User: My target is a bacterial DUF736 domain-containing protein: MANIGTFTAQNNGFTGTVRTLTLNVKARFIPCDKSSEHAPDFRIQTLGGYDIGAAWQKISQAERPYLSVTLDDPSFPATLYARLIEEENGKHQLIWSRSKPSA

The starting design is a 93-residue minibinder: SIDRLLRRLRRLVEEGRVREALEAAYELVELARREGVSKRQLEEFKRILRRLARVAKGGPYPERYLFYIDLYTEQMEFIAYRDEYEEDRRRNR

Modelled complex:
């Protein structure tokens, strides 16, 4: 697992930074008006309004809420899958994991 | 094929073979990325993974296995609804 961002709750959404080896952008999770059950709960944009992904509210198999995050852009070699998870200090961490578990 | 791997995954879960079932679930997600997956196939996958989660909770390292069960369920669901997501994304520009 890797922490690829830190976010703070703000006006029914989140604001923070996405940082990887190749990304270093400030971004916002902006609430969406859902048009269907499978529509995202948030749109994710850079501060300039450029759309880089979306998030869905989920309940884990351990019965804990989290946001399932997808970051996708033509400049990415592949879609990034991550989770936004609340820490005890009120910060939210954007956590990336490899799809295949290590042995 | 997706349906053949779903039958294999279901059998592994029924036999309580959690590690092998997770490996099969990963392979199914990778195949679905290439071939797509129908809503029927998604719902079957989700049913099997809910059963897998119940088995994994009774075994070693339950938090680790439950994490990957959730991850594969999320990714399969995104793949199954990718066209709708992309259409919605265009409308909301």
């Amino acid at each position: 697992m890797a922490n690829i961002g830190t976010f703070t709750a703000q006006n029914n959404g989140f604001t923070g930074t996405v940082r990887t080896l190749t990304l270093n952008v400030k971004a916002r999770f902006i609430p969406c008006d859902k048009s269907s059950e499978h529509a995202p709960d948030f749109r994710i944009q850079t501060l300039g309004g450029y759309d880089i992904g979306a998030a869905w509210q989920k309940i884990s198999q351990a019965e804990r809420p989290y946001l399932s995050v997808t970051l996708d852009d033509p400049s990415f070699p592949a879609t990034l899958y991550a989770r936004l998870i609340e820490e005890e200090n009120g910060k939210h961490q954007l956590i990336w994991s490899r799809s295949k578990p290590s042995a | 094929s997706i349906d053949r791997l779903l039958r294999r995954l279901r059998r592994l879960v029924e036999e309580g073979r959690v590690r092998e079932a997770l490996e099969a679930a990963y392979e199914l997600v990778e195949l679905a990325r290439r071939e797509g997956v129908s809503k029927r196939q998604l719902e079957e996958f989700k049913r099997i993974l809910r059963r897998l989660a119940r088995v994994a909770k009774g075994g070693p390292y339950p938090e680790r296995y439950l994490f990957y069960i959730d991850l594969y369920t999320e990714q399969m669901e995104f793949i199954a609804y990718r066209d709708e997501y992309e259409e919605d994304r265009r409308r909301n520009r």

How does it sit on the target?

Expert: Mostly through helix 4. Binder Asp70 lies against target Ser60 and Gln61, while binder Glu74, Phe78 and Tyr85 face the target's strands. Farther along, binder Arg89 reaches target Asp51 and Asp72. Helices 2 and 3 also contribute, chiefly at target loops. All structures and outcomes here are computed, with no experimental support.

User: What does Tyr85→Asn do in the binder's helix 4?

Expert: This candidate is inferior by the score to the template, meaning the best design so far. Tyrosine rests against target Ala54 and Trp56, whereas the smaller asparagine only grazes that area. Binder Arg89 also loses its hydrogen bond to the target's Asp72 backbone.

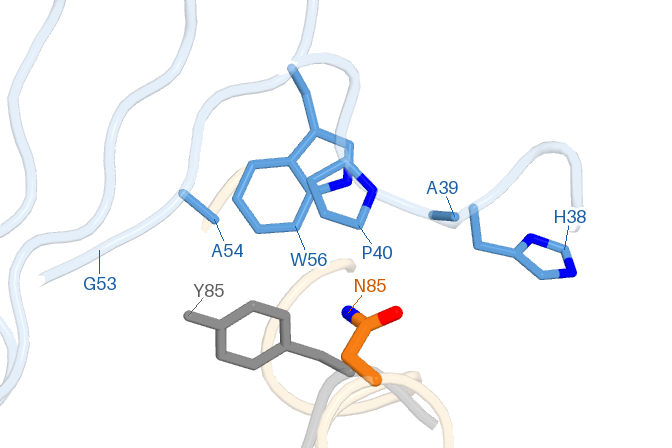
Tyr85→Asn, with the old side chain gray, the new one orange, and target residues including Pro40, Ala54 and Trp56 blue. Each close-up shows one of several predicted models, with close polar atoms joined by dashes; the discussion ignores those that don't recur across predictions.

User: And Tyr85→Glu?

Expert: By the score, it is far inferior. Glutamate finds no lasting contact, and binder Arg89 lets go of target Asp51. Both replacements suggest that this largely nonpolar patch prefers a broad ring to a smaller polar group.

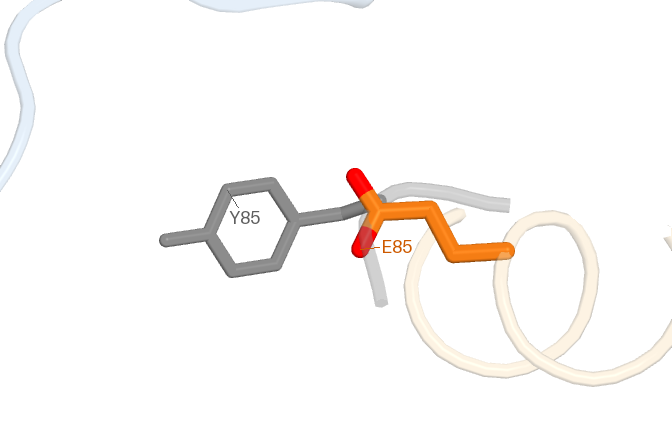
Tyr85→Glu, with the old binder superimposed on the new pose.

User: What about Asp70→Tyr with Arg89→Trp?

Expert: The pair is far inferior by the score. In the template, Asp70 hydrogen-bonds to the backbone of target Gln61, and Arg89 forms a salt bridge with target Asp51. The candidate cannot be placed reliably, so its contacts are unknown, and the pair alone cannot show which substitution is responsible.

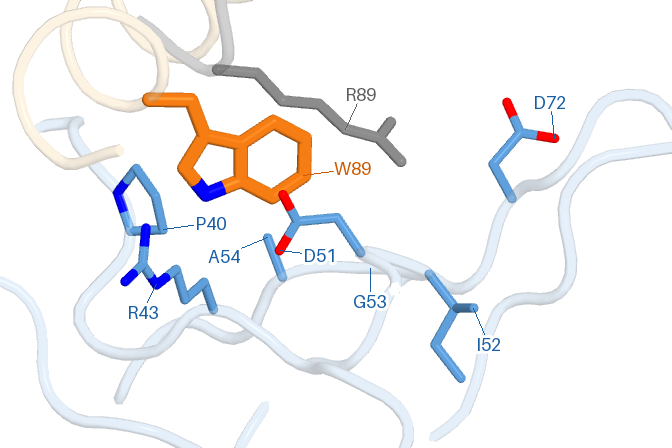
Arg89→Trp, with target residues including Arg43, Asp51 and Asp72.

User: How does Glu74→Leu fare, in the middle of helix 4?

Expert: It comes out far inferior by the score. Glutamate hydrogen-bonds to target Tyr66 and Ser68 and pairs with the charge of target Arg83. Leucine's side chain can do neither, a plausible cause, although the modelled pose is too uncertain to confirm it.

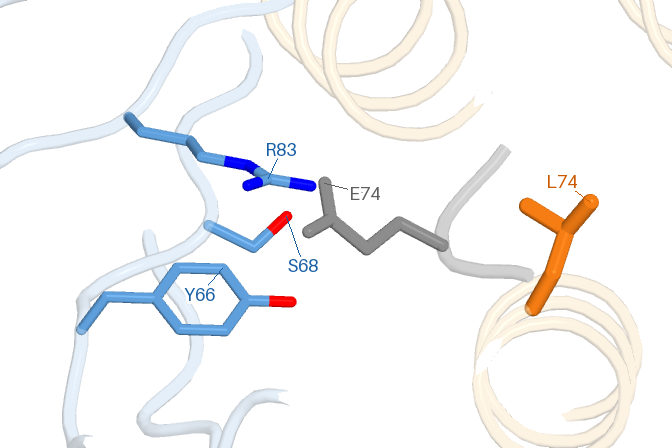
Glu74→Leu, overlaid on the earlier design's pose, with target Tyr66, Ser68 and Arg83.

User: Suppose Tyr26→Val in helix 2 comes with Asp70→Gln?

Expert: The score rates that far inferior. Valine keeps touching target Ser99 but gives up Lys100. Glutamine bonds to target Tyr66 and the Ile59 backbone in place of Gln61, which binder Ala53 and Lys57 also release. Disturbing that loop may matter, but the substitutions are not separated.

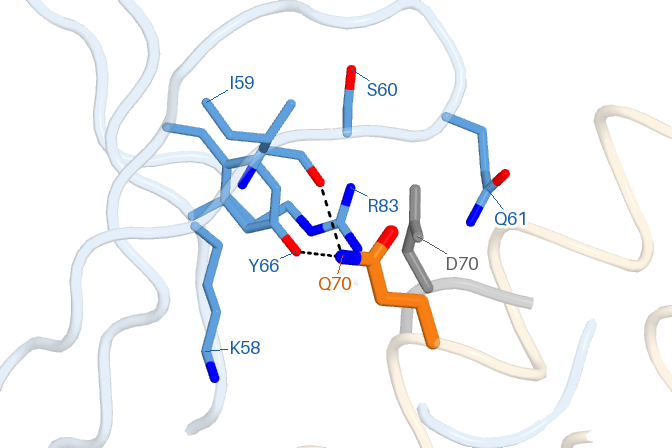
Asp70→Gln, with target residues including Ile59, Gln61 and Tyr66.

User: What happens with Leu71→Phe in helix 4?

Expert: It is about level by the score, so the template stays. Leucine only skims the target, while phenylalanine settles against target Tyr81, Ser97 and Ser99. The backbone of binder Phe67 loses its hydrogen bond to target Arg83, perhaps cancelling the gain.

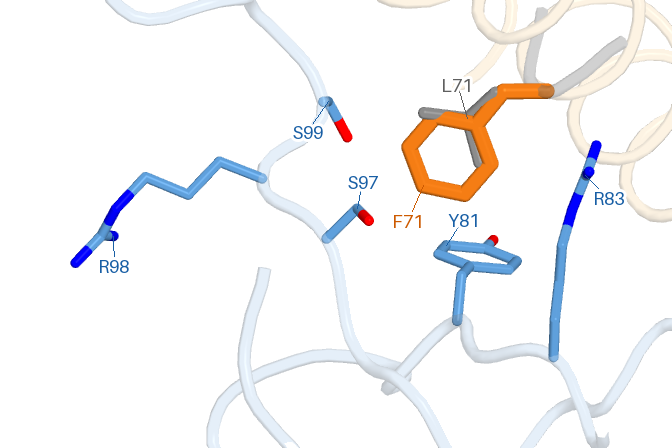
Leu71→Phe, with target residues including Tyr81, Ser97 and Ser99.

User: And Asp88→Trp, near the end of that helix?

Expert: This one is superior by the score and becomes the template. Aspartate hardly reaches target Ser35 and Pro40, but tryptophan spreads across target Cys32, Pro40, Arg43 and Ala54. Binder Arg89 also gains a salt bridge to target Asp72. The large ring probably helps by burying surface that aspartate leaves open.

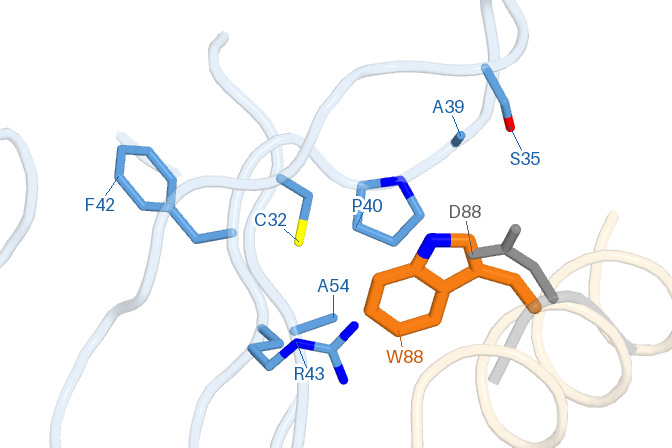
Asp88→Trp, with target residues including Cys32, Pro40, Arg43 and Ala54.

User: What of Tyr26→Glu together with Gln75→Arg in helix 4?

Expert: The score is essentially unchanged, and neither is kept. Glutamate retains target Lys100 but not Ser99. Arginine still leans on target Tyr81, without glutamine's hydrogen bond to Ser99. Those Ser99 contacts appear dispensable in this combination.

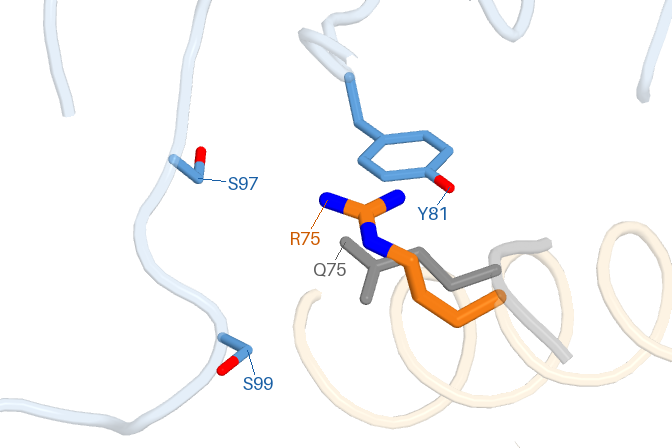
Gln75→Arg, with target Tyr81, Ser97 and Ser99.

User: How about Tyr72→Thr, also in helix 4?

Expert: That is inferior by the score. Tyrosine lies against target Ser99 and hydrogen-bonds to its backbone, and threonine seems too short to reach. Binder Tyr26 picks up a bond to that backbone, but binder Gln75 loses its own bond to the serine.

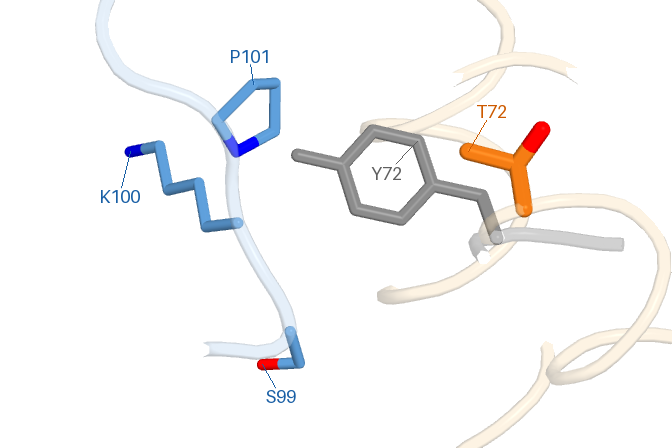
Tyr72→Thr, with target Ser99, Lys100 and Pro101.

User: What does Leu66→Phe do, early in helix 4?

Expert: It roughly ties with the template by the score and is not adopted. Either side chain rests on target Gln61, so the ring adds no new partner. Binder Lys57 loses its hydrogen bond to that residue's backbone.

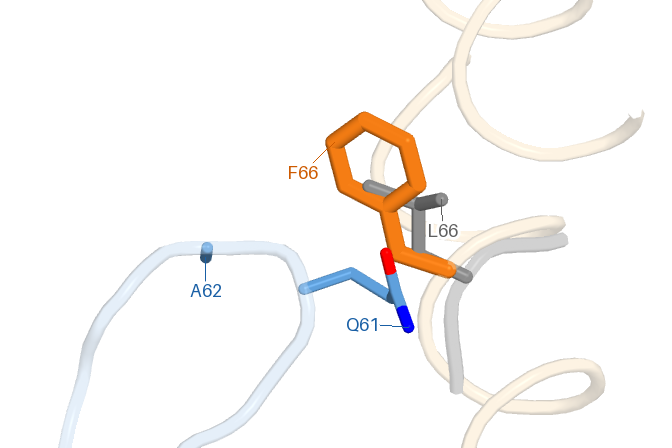
Leu66→Phe, with target Gln61 and Ala62.

User: And Leu71→Tyr?

Expert: By the score it is comparable, so leucine stays. Tyrosine makes firmer contact with target Ser99, and binder Tyr68 reaches target Lys100. However, binder Tyr72 stops packing against that serine and binder Gln75 stops bonding to it. Both rings tried here seem merely to trade contacts.

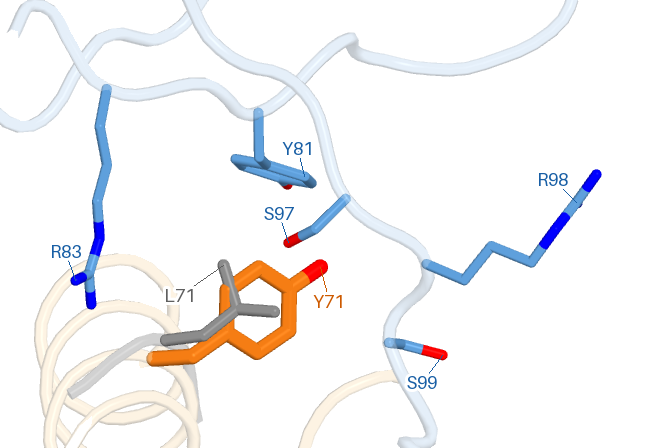
Leu71→Tyr, with target residues including Tyr81, Arg83 and Ser99.

User: What about Ala53→Leu in helix 3?

Expert: The score hardly moves, and the template stands. Leucine touches target Gln61 as alanine does. Binder Arg19 gains contact with target Pro101 and Ser102, while binder Lys57 and Ile69 lose target Gln61, and binder Phe67 loses its backbone bond to target Arg83.

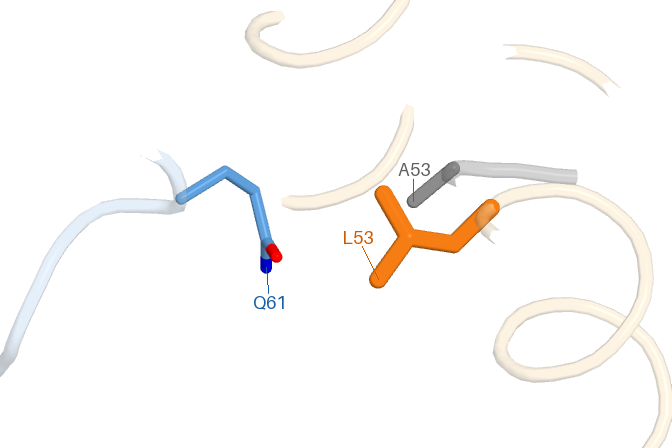
Ala53→Leu, with target Gln61.

User: How does Asp70→Tyr fare alone?

Expert: It is far inferior by the score. Tyrosine still lies against target Ser60 and Gln61 but lacks aspartate's hydrogen bond to the Gln61 backbone. Binder Ala53 and Lys57 lose that residue too. Together with the glutamine candidate, this suggests that a short acidic side chain fits best beside this loop.

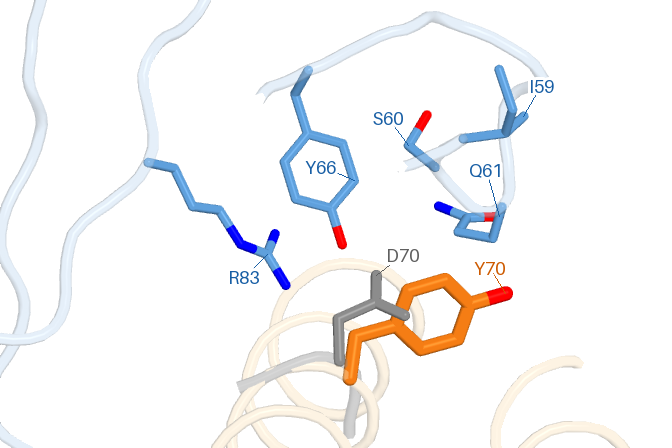
Asp70→Tyr, with target residues including Ser60, Gln61 and Arg83.

User: And Glu74→Tyr with Arg93→Met, at the binder's tail?

Expert: Together they are inferior by the score. Tyrosine reaches target Trp56, Thr70 and Tyr81, but gives up the hydrogen bonds to target Tyr66 and Ser68 and the salt bridge to Arg83. Binder residue 93 only brushes the target either way, so losing the acid is the likelier cause, though it is not isolated.

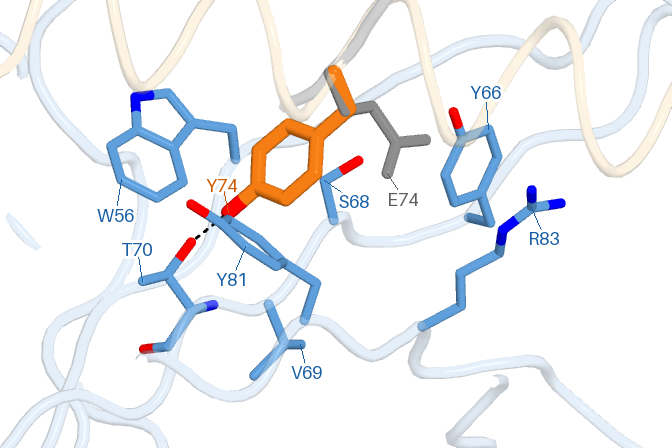
Glu74→Tyr, with target residues including Trp56, Ser68, Thr70 and Tyr81.

User: What does Tyr81→Ser do in the binder's helix 4?

Expert: The score marks it inferior. Serine still touches target His38, but the tyrosine's hydrogen bond to it disappears, as does the one from binder Glu77. The long phenol side chain may hold the histidine where both can reach it.

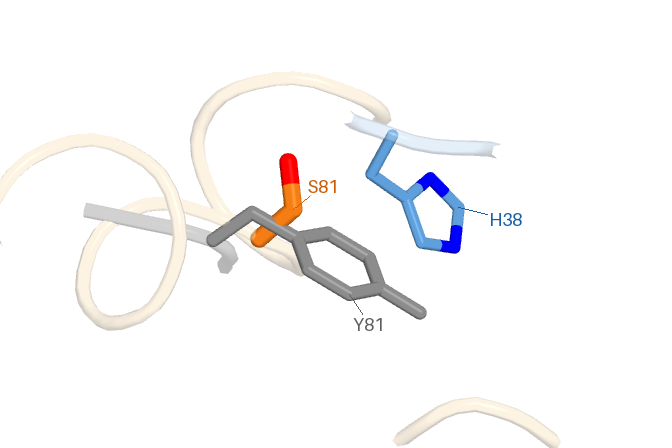
Binder Tyr81→Ser, with target His38.

User: How about Ile69→Gln plus Gln75→Tyr, on the same helix?

Expert: This candidate is inferior by the score. Binder residue 69 loses its hold on target Gln61. Tyrosine at 75 lies against target Tyr81 and Ser99, without the former hydrogen bond to the serine. Either change could be responsible.

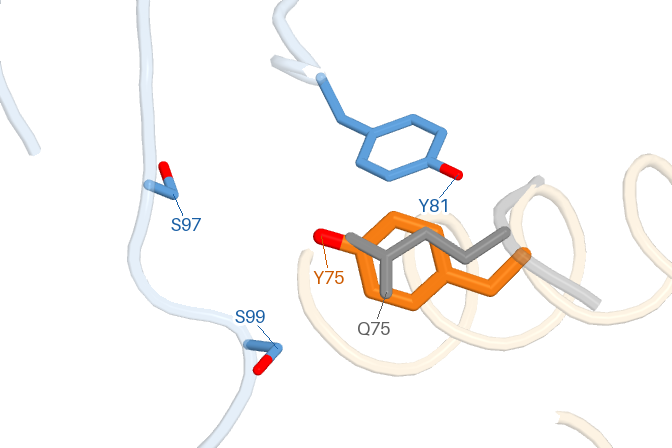
Gln75→Tyr, with target Tyr81, Ser97 and Ser99.

User: And Gln75→Met?

Expert: It is superior by the score, and Met75 joins Trp88 in the template. Methionine keeps the contact with target Tyr81 and replaces the hydrogen bond to target Ser99 with packing. Elsewhere, binder Leu22 meets target Pro101, and binder Arg89 loses its salt bridge to target Asp72. A flexible nonpolar chain may suit this spot better than the polar or aromatic ones tried.

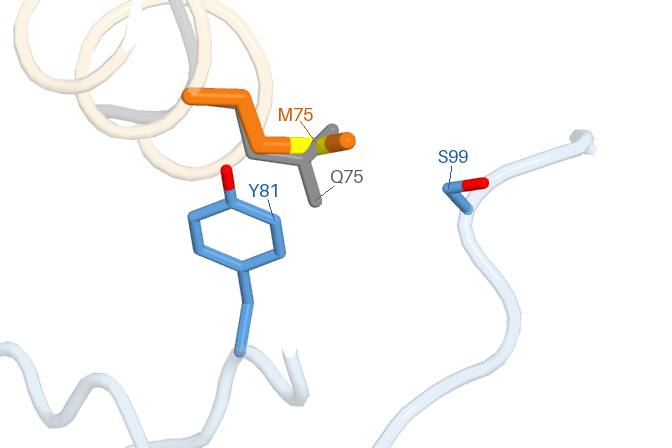
Gln75→Met, with target Tyr81 and Ser99.

User: What happens with Glu23→Arg in helix 2?

Expert: The result is about even by the score, and it is not carried forward. Glutamate has no stable target contact, and arginine only grazes target Ala103, while binder Leu22 loses target Pro101. The position seems too peripheral for its charge to matter much.

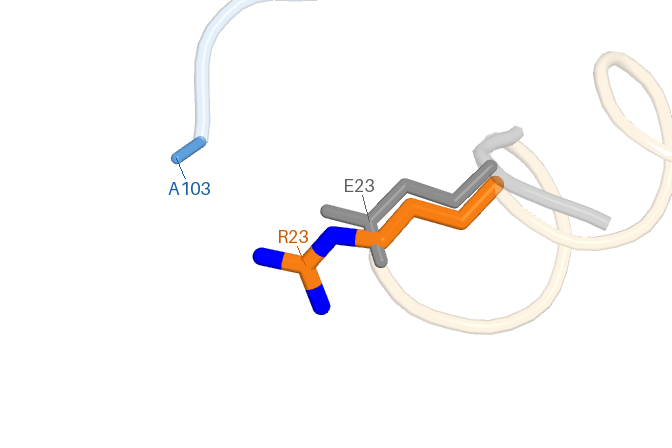
Glu23→Arg, with target Ala103.

User: What about Phe67→His with Glu74→Asp, both in helix 4?

Expert: By the score the pair is superior, and both enter the template. Histidine keeps phenylalanine's packing against target Met1, Arg83 and Ser97, and hydrogen-bonds to Arg83 and Ser97, where phenylalanine offers only a backbone bond to Arg83. Aspartate preserves the bonds to target Tyr66 and Ser68 but drops the Arg83 salt bridge. Binder Arg89 also gains a salt bridge to target Asp51. Neither substitution can be credited alone.

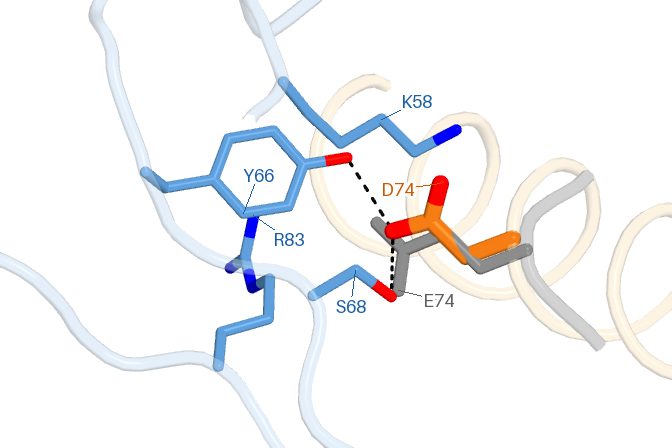
Glu74→Asp, with target Lys58, Tyr66, Ser68 and Arg83.

User: Which design is best overall?

Expert: The one carrying Phe67→His, Glu74→Asp, Gln75→Met and Asp88→Trp: SIDRLLRRLRRLVEEGRVREALEAAYELVELARREGVSKRQLEEFKRILRRLARVAKGGPYPERYLHYIDLYTDMMEFIAYRDEYEEWRRRNR

It is far superior to the start by the score, and its interface is predicted with confidence.

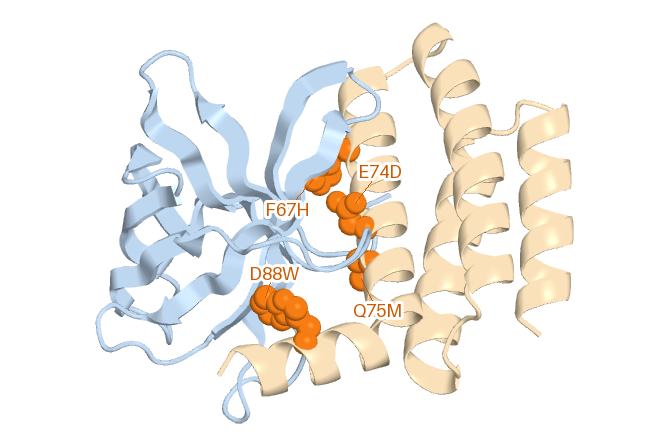
The whole final complex, with the target pale blue, the binder pale orange and side chains that differ from the start as orange spheres.

User: So what does this target want from a binder?

Expert: The predictions favor a long helix combining well-placed acids with large side chains. Binder position 70 suits aspartate, which in the final model bonds to the target's Gln61 backbone and pairs with its Arg83. Position 74 suits an acid that hydrogen-bonds to target Tyr66 and Ser68.

Tyrosines are favored at binder positions 72, 81 and 85, facing target Ser99, His38 and Trp56 respectively. Tryptophan at 88 covers the patch around target Pro40, and methionine at 75 fits against target Tyr81. Histidine at 67 is supported only alongside Asp74. Binder Phe78 and Arg89 also sit in the interface, though neither is tested alone.

The substitutions tried at binder positions 23, 53, 66 and 71 bring little predicted change. What the predictions argue against is shrinking the tyrosines at 72, 81 and 85, or replacing the acids at 70 and 74 with bulky, uncharged side chains.